Mutating a minibinder against a bacterial serine–tRNA ligase

The target sequence, from a bacterial serine–tRNA ligase: MNVVCAPDQSDAVFDELLEINEWLLQTLELPYHLVLKCTGDAGYHASAKQIDPEVWLPGQKEFMEVMTDTNTTDFQARRLNIKYTTKDGKREYVHTCNDTGVAMGRMLVAIMDNYQQADGTVRVPQALVPFMGKDRIEAA

The starting design, a minibinder of 65 residues: RRYVPPGLRKALLEALAKVPDAVRVIVEAVLLKDGRFVYRYRYYDKDDKLVKEELSGEADVREID

Computed backbone of the complex, before any changes:
């Protein structure tokens, strides 16, 4: 998901995208933490920011990144020369926010690791049961 | 036991305003010996060195079966 917005809106957009990411992990009942990464930019007031939700993998005893939410500020707009006209008639670069949503392969690993049972089956997260039509995946 | 910490986003965004020189912040809910869940913030500089660690707030968590 990519969002183009005015400079004073990009942090609010970034926050909304993160809320959606958290909602998904909470709905799937996956334990997670958040990693913020800041990348400064020369001569700009707001730093570019990236937040990576990482899901705990109990079988691997490590966290794995499953999503990325990024406020790239005007970095992409400057490279692509994307501007808008302000209320005062000035031309300014837009801001962009990017959210990869779900990395499907990594998300499947996170679900499998968290929901794998001692008998080798995998429980289906409750929120996915209506889509799967079953509550368990048998061992191969 | 595993848990889901739904308050992490707000906790992280509030902490970001306080430590503008950090280039990486990790926020997680942790269980203290006295049974309370709190947020733990770890702040790293550009050389990936831990420069500040802080326990703060009361973490909102939901236990997972």
């Amino acid at each position: 998901m990519n969002v183009v917005c005015a400079p004073d809106q990009s942090d609010a957009v970034f926050d909304e995208l993160l809320e959606i990411n958290e909602w998904l992990l909470q709905t799937l009942e996956l334990p997670y933490h958040l990693v913020l990464k800041c990348t400064g930019d020369a001569g700009y007031h707001a730093s570019a920011k990236q937040i990576d939700p990482e899901v705990w993998l109990p079988g691997q005893k490590e966290f794995m990144e499953v999503m990325t939410d990024t406020n790239t500020t005007d970095f992409q707009a400057r490279r692509l020369n994307i501007k808008y006209t302000t209320k005062d008639g000035k031309r300014e670069y837009v801001h962009t926010c990017n959210d990869t949503g779900v990395a499907m392969g990594r998300m499947l690993v996170a679900i499998m690791d968290n929901y794998q049972q001692a008998d080798g089956t995998v429980r289906v997260p409750q929120a996915l049961v209506p889509f799967m039509g079953k509550d368990r995946i048998e061992a191969a | 036991r595993r848990y889901v910490p739904p308050g992490l986003r707000k906790a992280l965004l509030e902490a970001l305003a306080k430590v503008p020189d950090a280039v990486r912040v990790i926020v997680e809910a942790v269980l203290l010996k006295d049974g309370r869940f709190v947020y733990r913030y770890r702040y790293y500089d550009k050389d990936d060195k831990l420069v500040k660690e802080e326990l703060s707030g009361e973490a909102d968590v939901r236990e997972i079966d």

The site combines an exposed strand of the target, from Tyr32 to Cys38, with a helical face that includes Asp15, Glu22 and Gln26. The binder's second strand pairs with the target strand through backbone hydrogen bonds. Its helix lays leucines against the target's Leu34, Leu36 and Ile51, while residues near both ends of its chain gather around the target's Gln26 and Glu29.

All structures and outcomes here are computed rather than measured, and each effect reflects how a predictive model rates the interface. Every design is made from, and compared with, the best one so far, called the baseline. Mutations are always in the binder.

1. What does Arg24→Trp do to the binder's second strand, where the arginine lies against the target's Val35 and Lys37? The design is predicted to bind worse, and the baseline stays. The model cannot place it reliably, so there are no new contacts to read. A rigid indole may fit poorly where a slender, flexible side chain lay across the paired strands.

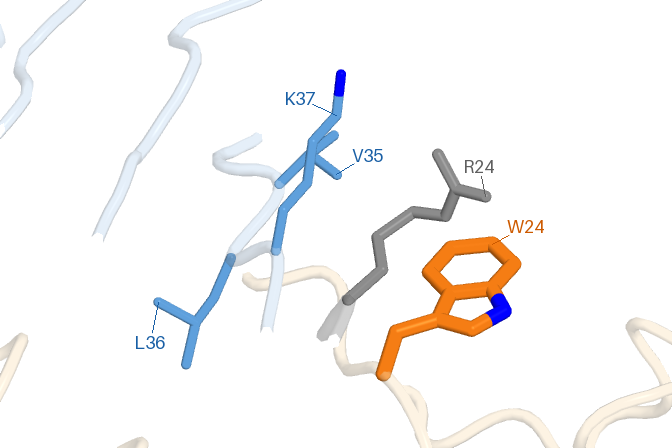
Arg24→Trp beside the target's Val35, Leu36 and Lys37, with the old side chain in gray, the new one in orange and target residues in blue. Only one of the repeated predictions is pictured each time, with dashes for its possible hydrogen bonds; some don't hold up in repeat predictions, and the text doesn't count them.

2. How does Leu16→Tyr/Ile26→Val fare, given that the helix leucine touches the target's Leu36 and Lys49 and the strand isoleucine its His33 and Val35? The modelled interface improves, and this becomes the baseline. Tyr16 keeps the contact with the target's Leu36 and hydrogen-bonds to the backbone of its Ala46, while Val26 keeps both partners. The binder's Glu28 now meets the target's His33, Arg2 shifts its hydrogen bond from the target's Asn114 to the Glu29 backbone, and Arg62 loses a salt bridge to that glutamate. Tyrosine's reach and polar tip may help, but this design cannot separate the two mutations.

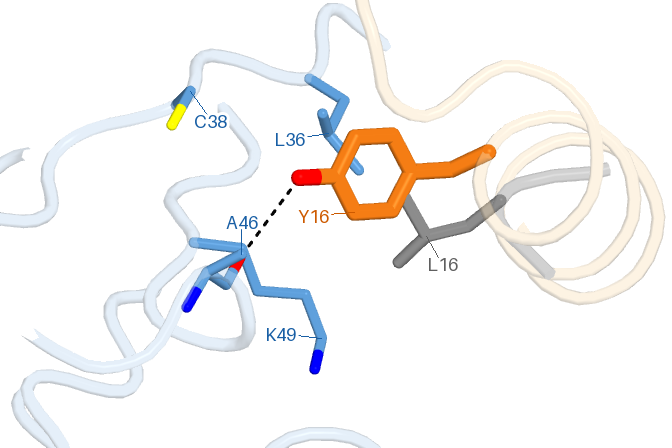
Leu16→Tyr with the target's Leu36, Cys38, Ala46 and Lys49.

3. What follows from Arg2→Tyr, at a loop arginine that hydrogen-bonds to the backbone of the target's Glu29 but also lies near the like charge of its Arg123? The mutation is expected to reduce affinity sharply and is dropped. No dependable complex emerges. Arginine's flexible reach toward the backbone may be worth more here than relief from charge repulsion.

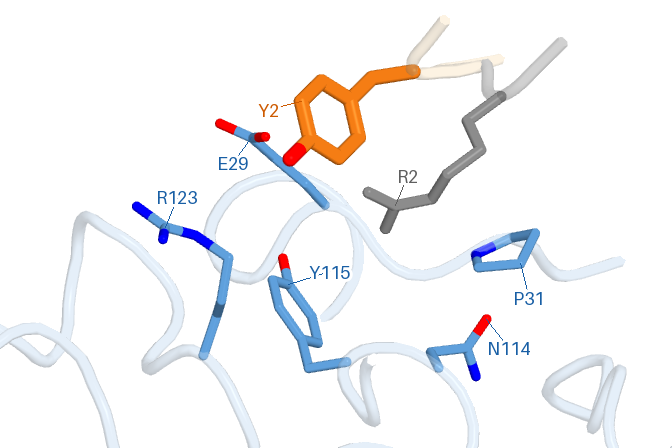
Arg2→Tyr among the target's Glu29, Pro31, Asn114 and Arg123.

4. Does Pro6→Ala matter, when this loop proline only grazes the target's Glu22, Gln26 and Tyr32? Predicted binding is about the same, so the baseline stands. Alanine just brushes the target's Gln26, and the binder's Pro5 moves its backbone hydrogen bond from the target's Tyr32 to Gln26. The ring at position 6 seems dispensable, with a methyl group offering little in return.

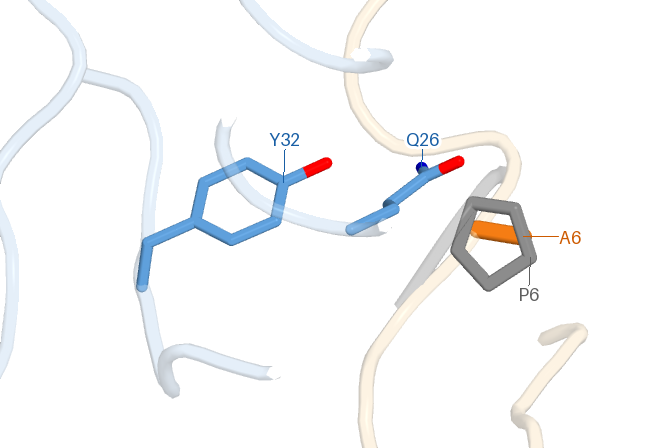
Pro6→Ala near the target's Gln26 and Tyr32.

5. What comes of Pro5→Val/Leu13→Tyr/Val26→Ile/Phe37→Val? Pro5 rests against the target's Tyr32 and hydrogen-bonds to it through the backbone, while Leu13 skims its Phe14, Asp15, Lys49 and Ile51. Val26 touches the target's His33 and Val35, and Phe37 has no lasting contact across the interface. The combination is expected to hurt and is set aside. Its placement is uncertain, and no single mutation can be blamed, though losing the proline or disturbing the binder's own packing could contribute.

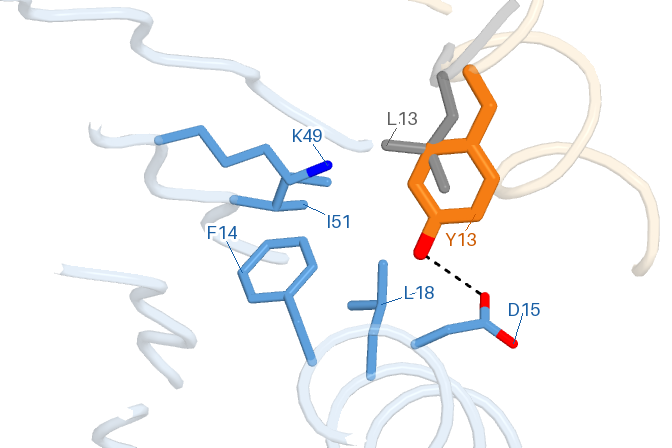
Leu13→Tyr with the target's Phe14, Asp15, Leu18, Lys49 and Ile51.

6. And Pro5→Met alone, at the proline that sits against the target's Tyr32? The modelled interface deteriorates severely, leaving the baseline in place. The model finds no trustworthy arrangement of the two chains. Proline both restrains the backbone and offers a compact ring to an aromatic neighbour, and a flexible methionine probably cannot replace those properties.

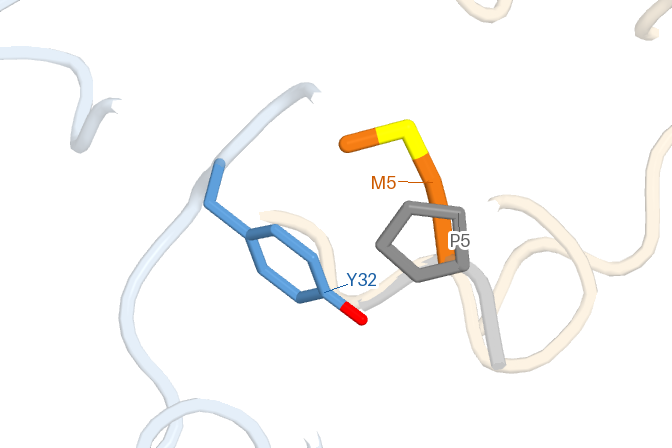
Pro5→Met next to the target's Tyr32.

7. What is the effect of Arg62→Tyr, where the arginine now makes only glancing contact with the target's Gln26 and Glu29? This design is predicted to bind far worse and is not kept. Its position on the target is unresolved. Such light contacts hardly explain the loss, although a positive charge may be useful beside this acidic part of the target.

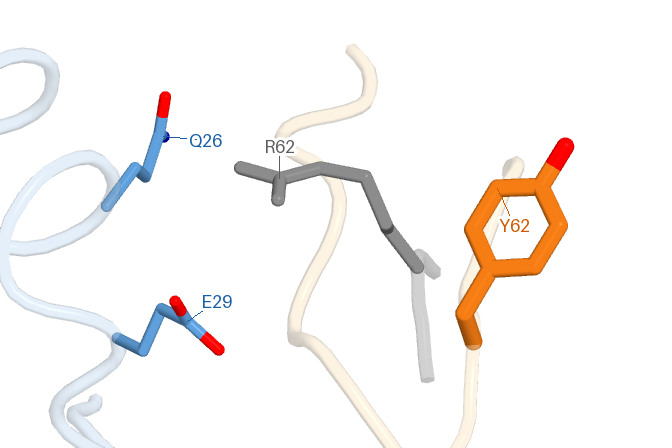
Arg62→Tyr near the target's Gln26 and Glu29.

8. Does Ala17→Lys make a difference, at a helix position with no persistent target contact? The modelled interface is essentially unchanged, and the baseline remains. Lysine also stays clear of the target, though the binder's neighbouring Tyr16 gains contact with the target's Cys38. The position appears to have room for a long, charged side chain.

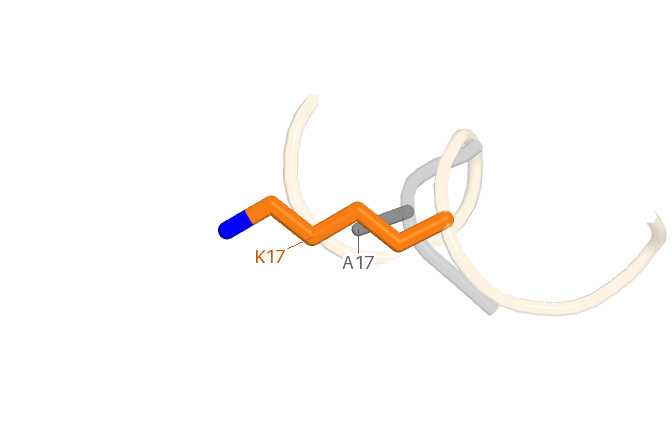
Ala17→Lys, with no target residue close enough to be drawn.

9. How does Pro5→Val/Val27→Ala behave, with the proline against the target's Tyr32 and the valine sharing a backbone hydrogen bond with its Leu34? The pair is expected to reduce affinity and is discarded. Ala27 preserves the strand pairing, but Val5 only skirts the target's Glu22, Gln26 and Tyr32. The binder's Val4 loses the target's Glu29, Tyr16 loses its hydrogen bond to the target's Ala46, and Arg2 switches back to the target's Asn114. Loss of the proline is the likelier cause, given design 6, though it is not isolated here.

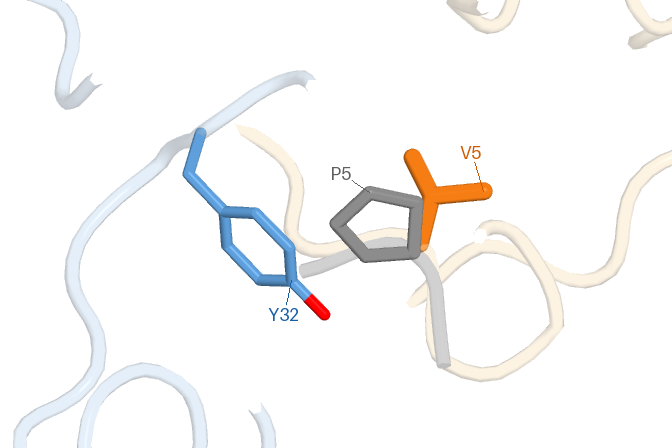
Pro5→Val beside the target's Tyr32.

10. What about Pro5→His/Leu8→Asn/Arg9→Leu/Glu28→Asp? Pro5 meets the target's Tyr32, Leu8 covers its Tyr32, His33 and Leu34, Arg9 forms salt bridges with its Asp15 and Glu22, and Glu28 touches its His33. The set is expected to hurt greatly and is not carried forward. No reliable complex is modelled. Putting a polar amide in a hydrophobic patch and a leucine among acids could each be costly, as could replacing the proline, but their shares are unknown.

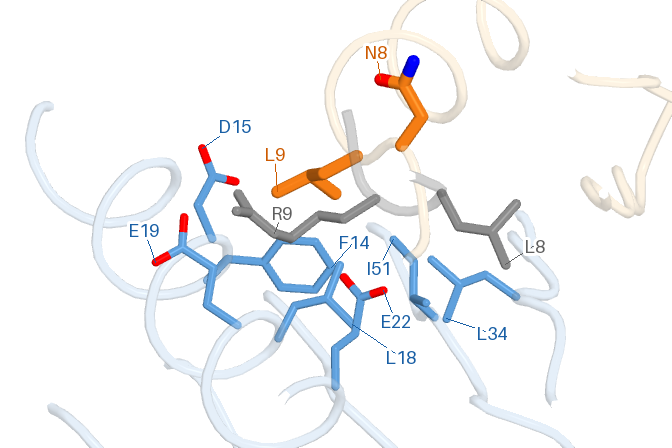
Arg9→Leu and Leu8→Asn with the target's Asp15, Leu18, Glu19, Glu22 and Leu34.

11. What does Pro6→Leu bring, where the proline lightly brushes the target's Glu22, Gln26 and Tyr32? It is expected to enhance affinity and becomes the baseline. Leucine settles against the target's Gln26, and the binder's Pro5 redirects its backbone hydrogen bond from Tyr32 to that glutamine. Alanine caused the same switch without a benefit, so the gain probably comes from the larger side chain's fuller contact.

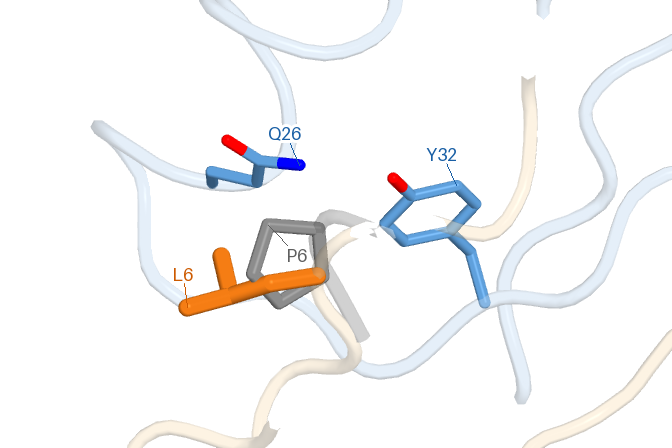
Pro6→Leu with the target's Gln26 and Tyr32.

12. Where does Pro5→Leu/Val23→Ala lead? Pro5 touches the target's Tyr32 and hydrogen-bonds through its backbone to Gln26, while Val23 pairs with the backbone of the target's Cys38. The design is predicted to bind much worse, so the baseline holds. The model cannot settle on a placement. Replacing Pro5 is again suspect, though alanine's weaker preference for strands might also loosen the pairing.

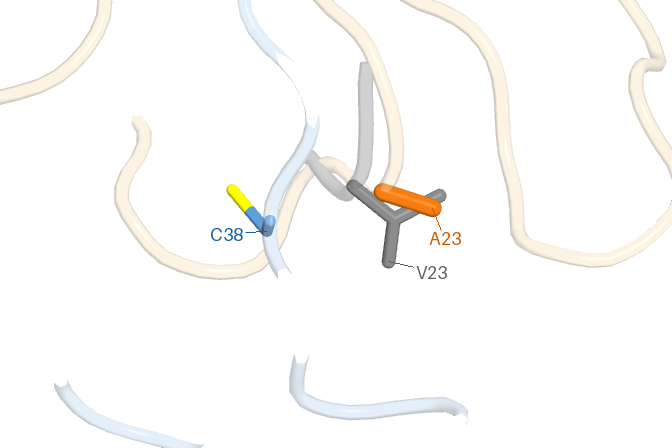
Val23→Ala beside the target's Cys38.

13. What does Ala17→Lys do on the baseline that carries Leu6, where the alanine still has no regular contact with the target? This time the modelled interface improves, and the lysine is carried forward. It gains no steady contact, so the contacts do not explain the result. The contrast with design 8 could reflect an indirect effect of the background or variation between predictions.

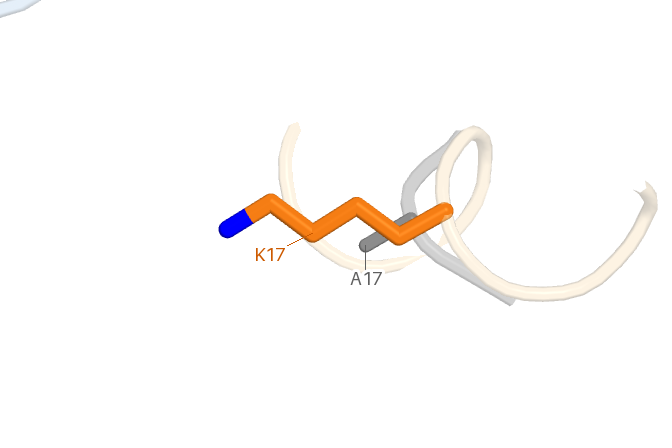
Ala17→Lys, with no target residue near enough to show.

14. How does Leu6→Met compare, at the leucine resting against the target's Gln26? The mutation is expected to hurt, and leucine stays. Methionine touches the same glutamine, and the binder's Arg2 no longer sits near the target's Arg123. Neither observation accounts for the loss, although a more flexible side chain may cost more to hold in place.

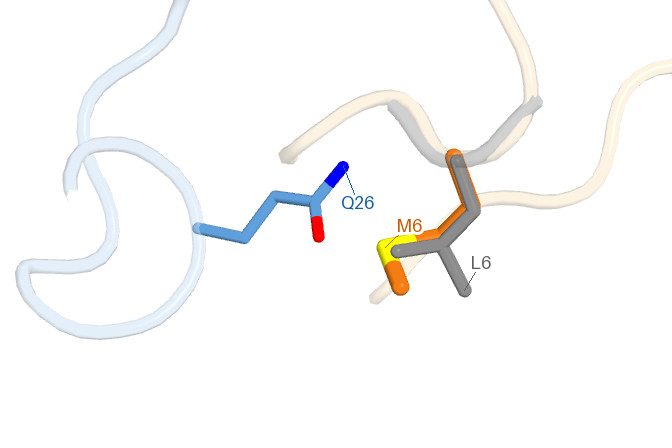
Leu6→Met against the target's Gln26.

15. What happens with Leu6→Met/Val26→Ile/Val27→Ala/Val51→Ile? Leu6 touches the target's Gln26, Val26 lies against its His33 and Val35, Val27 pairs with its Leu34 backbone, and Val51 makes no sustained contact. Together they are predicted to bind better, and all enter the baseline. The mutated positions keep their partners, and the binder's Ile51 stays off the target. New contacts appear elsewhere, with the binder's Val4, Leu13 and Ile64 reaching the target's Leu30, Ile51 and Pro31, respectively. The binder may sit more snugly overall, but no one mutation earns the credit, and Met6 alone was unfavourable.

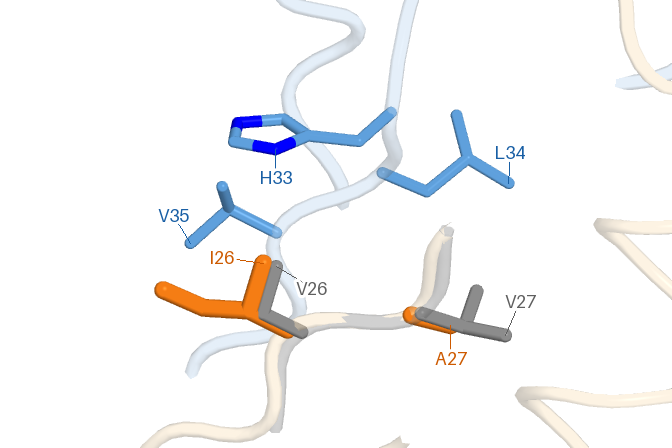
Val26→Ile and Val27→Ala along the target's His33, Leu34 and Val35.

16. What results from Ala22→Val/Ile26→Leu/Glu28→Phe/Asp65→Tyr? Ala22 grazes the target's Cys38, Ile26 touches its His33 and Val35, Glu28 meets its His33, and Asp65 is in faint contact with its Arg123. The modelled interface deteriorates badly, and the baseline is retained. The complex is too uncertain to inspect. Exchanging two acids for bulky aromatics and losing a β-branched strand residue are plausible causes that cannot be told apart.

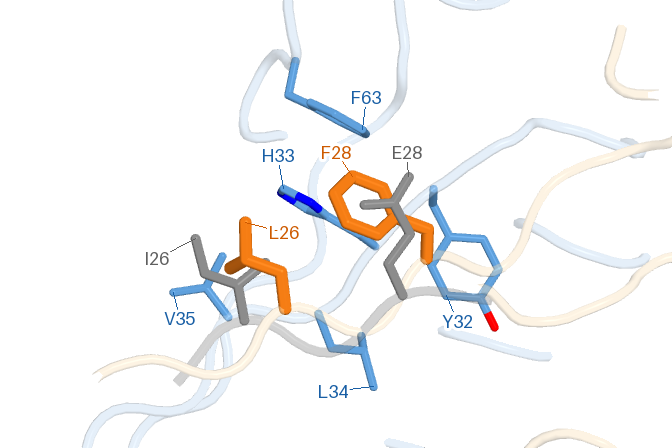
Ile26→Leu and Glu28→Phe with the target's Tyr32, His33, Val35 and Phe63.

17. What does Tyr16→Leu do, restoring the original residue where tyrosine now touches the target's Leu36 and Cys38? It is expected to reduce affinity, so tyrosine stays. Leucine keeps the target's Leu36 but meets Tyr44 in place of Cys38. The binder's Val4 trades the target's Leu30 for Tyr32, Val25 gains the target's Leu36, and Leu13 loses the target's Ile51. This single change supports tyrosine in the present background, perhaps because its larger ring helps seat the helix.

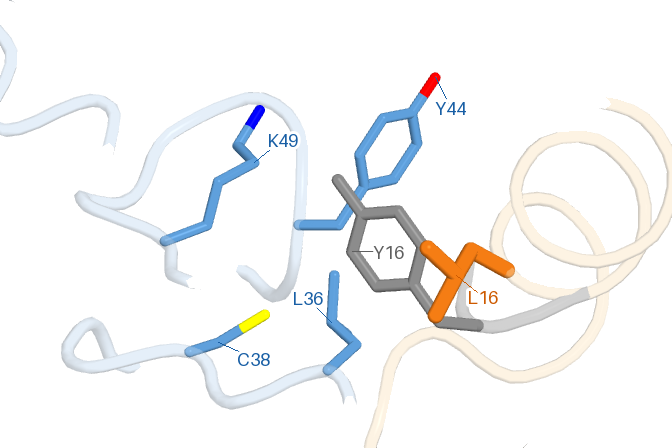
Tyr16→Leu with the target's Leu36, Cys38, Tyr44 and Lys49.

The best design overall is design 15: RRYVPMGLRKALLEAYKKVPDAVRVIAEAVLLKDGRFVYRYRYYDKDDKLIKEELSGEADVREID

It differs from the start by Pro6→Met/Leu16→Tyr/Ala17→Lys/Val27→Ala/Val51→Ile, with position 26 back at isoleucine. It is predicted to bind far better than the starting design, and its interface is modelled with confidence.

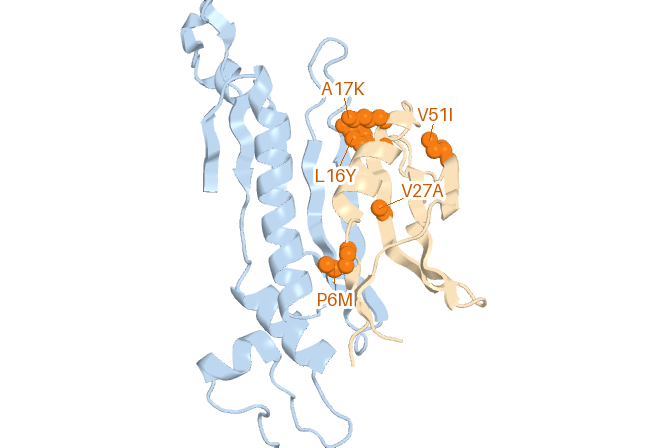
The whole final complex, with the target in pale blue, the binder in pale orange and the side chains that differ from the start as orange spheres.

For this target, the predictions favor a binder strand whose positions 23, 25 and 27 pair with the backbone of the target's Cys38, Leu36 and Leu34. Along it, arginine suits position 24, and either valine or isoleucine serves at 26. On the binder's helix, the preferred designs keep leucines at 8 and 12 against the target's hydrophobic strand residues, Arg9 between the target's Asp15 and Glu22, and Tyr16 beside its Leu36 and Cys38. The roles of Leu8, Arg9 and Leu12 are inferred mainly from contacts, since none is mutated alone.

Near the binder's N-terminus, the predictions favor Pro5 against the target's Tyr32 and a sizeable hydrophobic side chain at 6 against its Gln26. Leucine has the direct support there, while methionine is favored only in combination. They argue against replacing Pro5, since every design that does so fares worse, and against exchanging Arg2, Arg24 or Arg62 for the aromatics tried, even where the arginine's contacts look slight.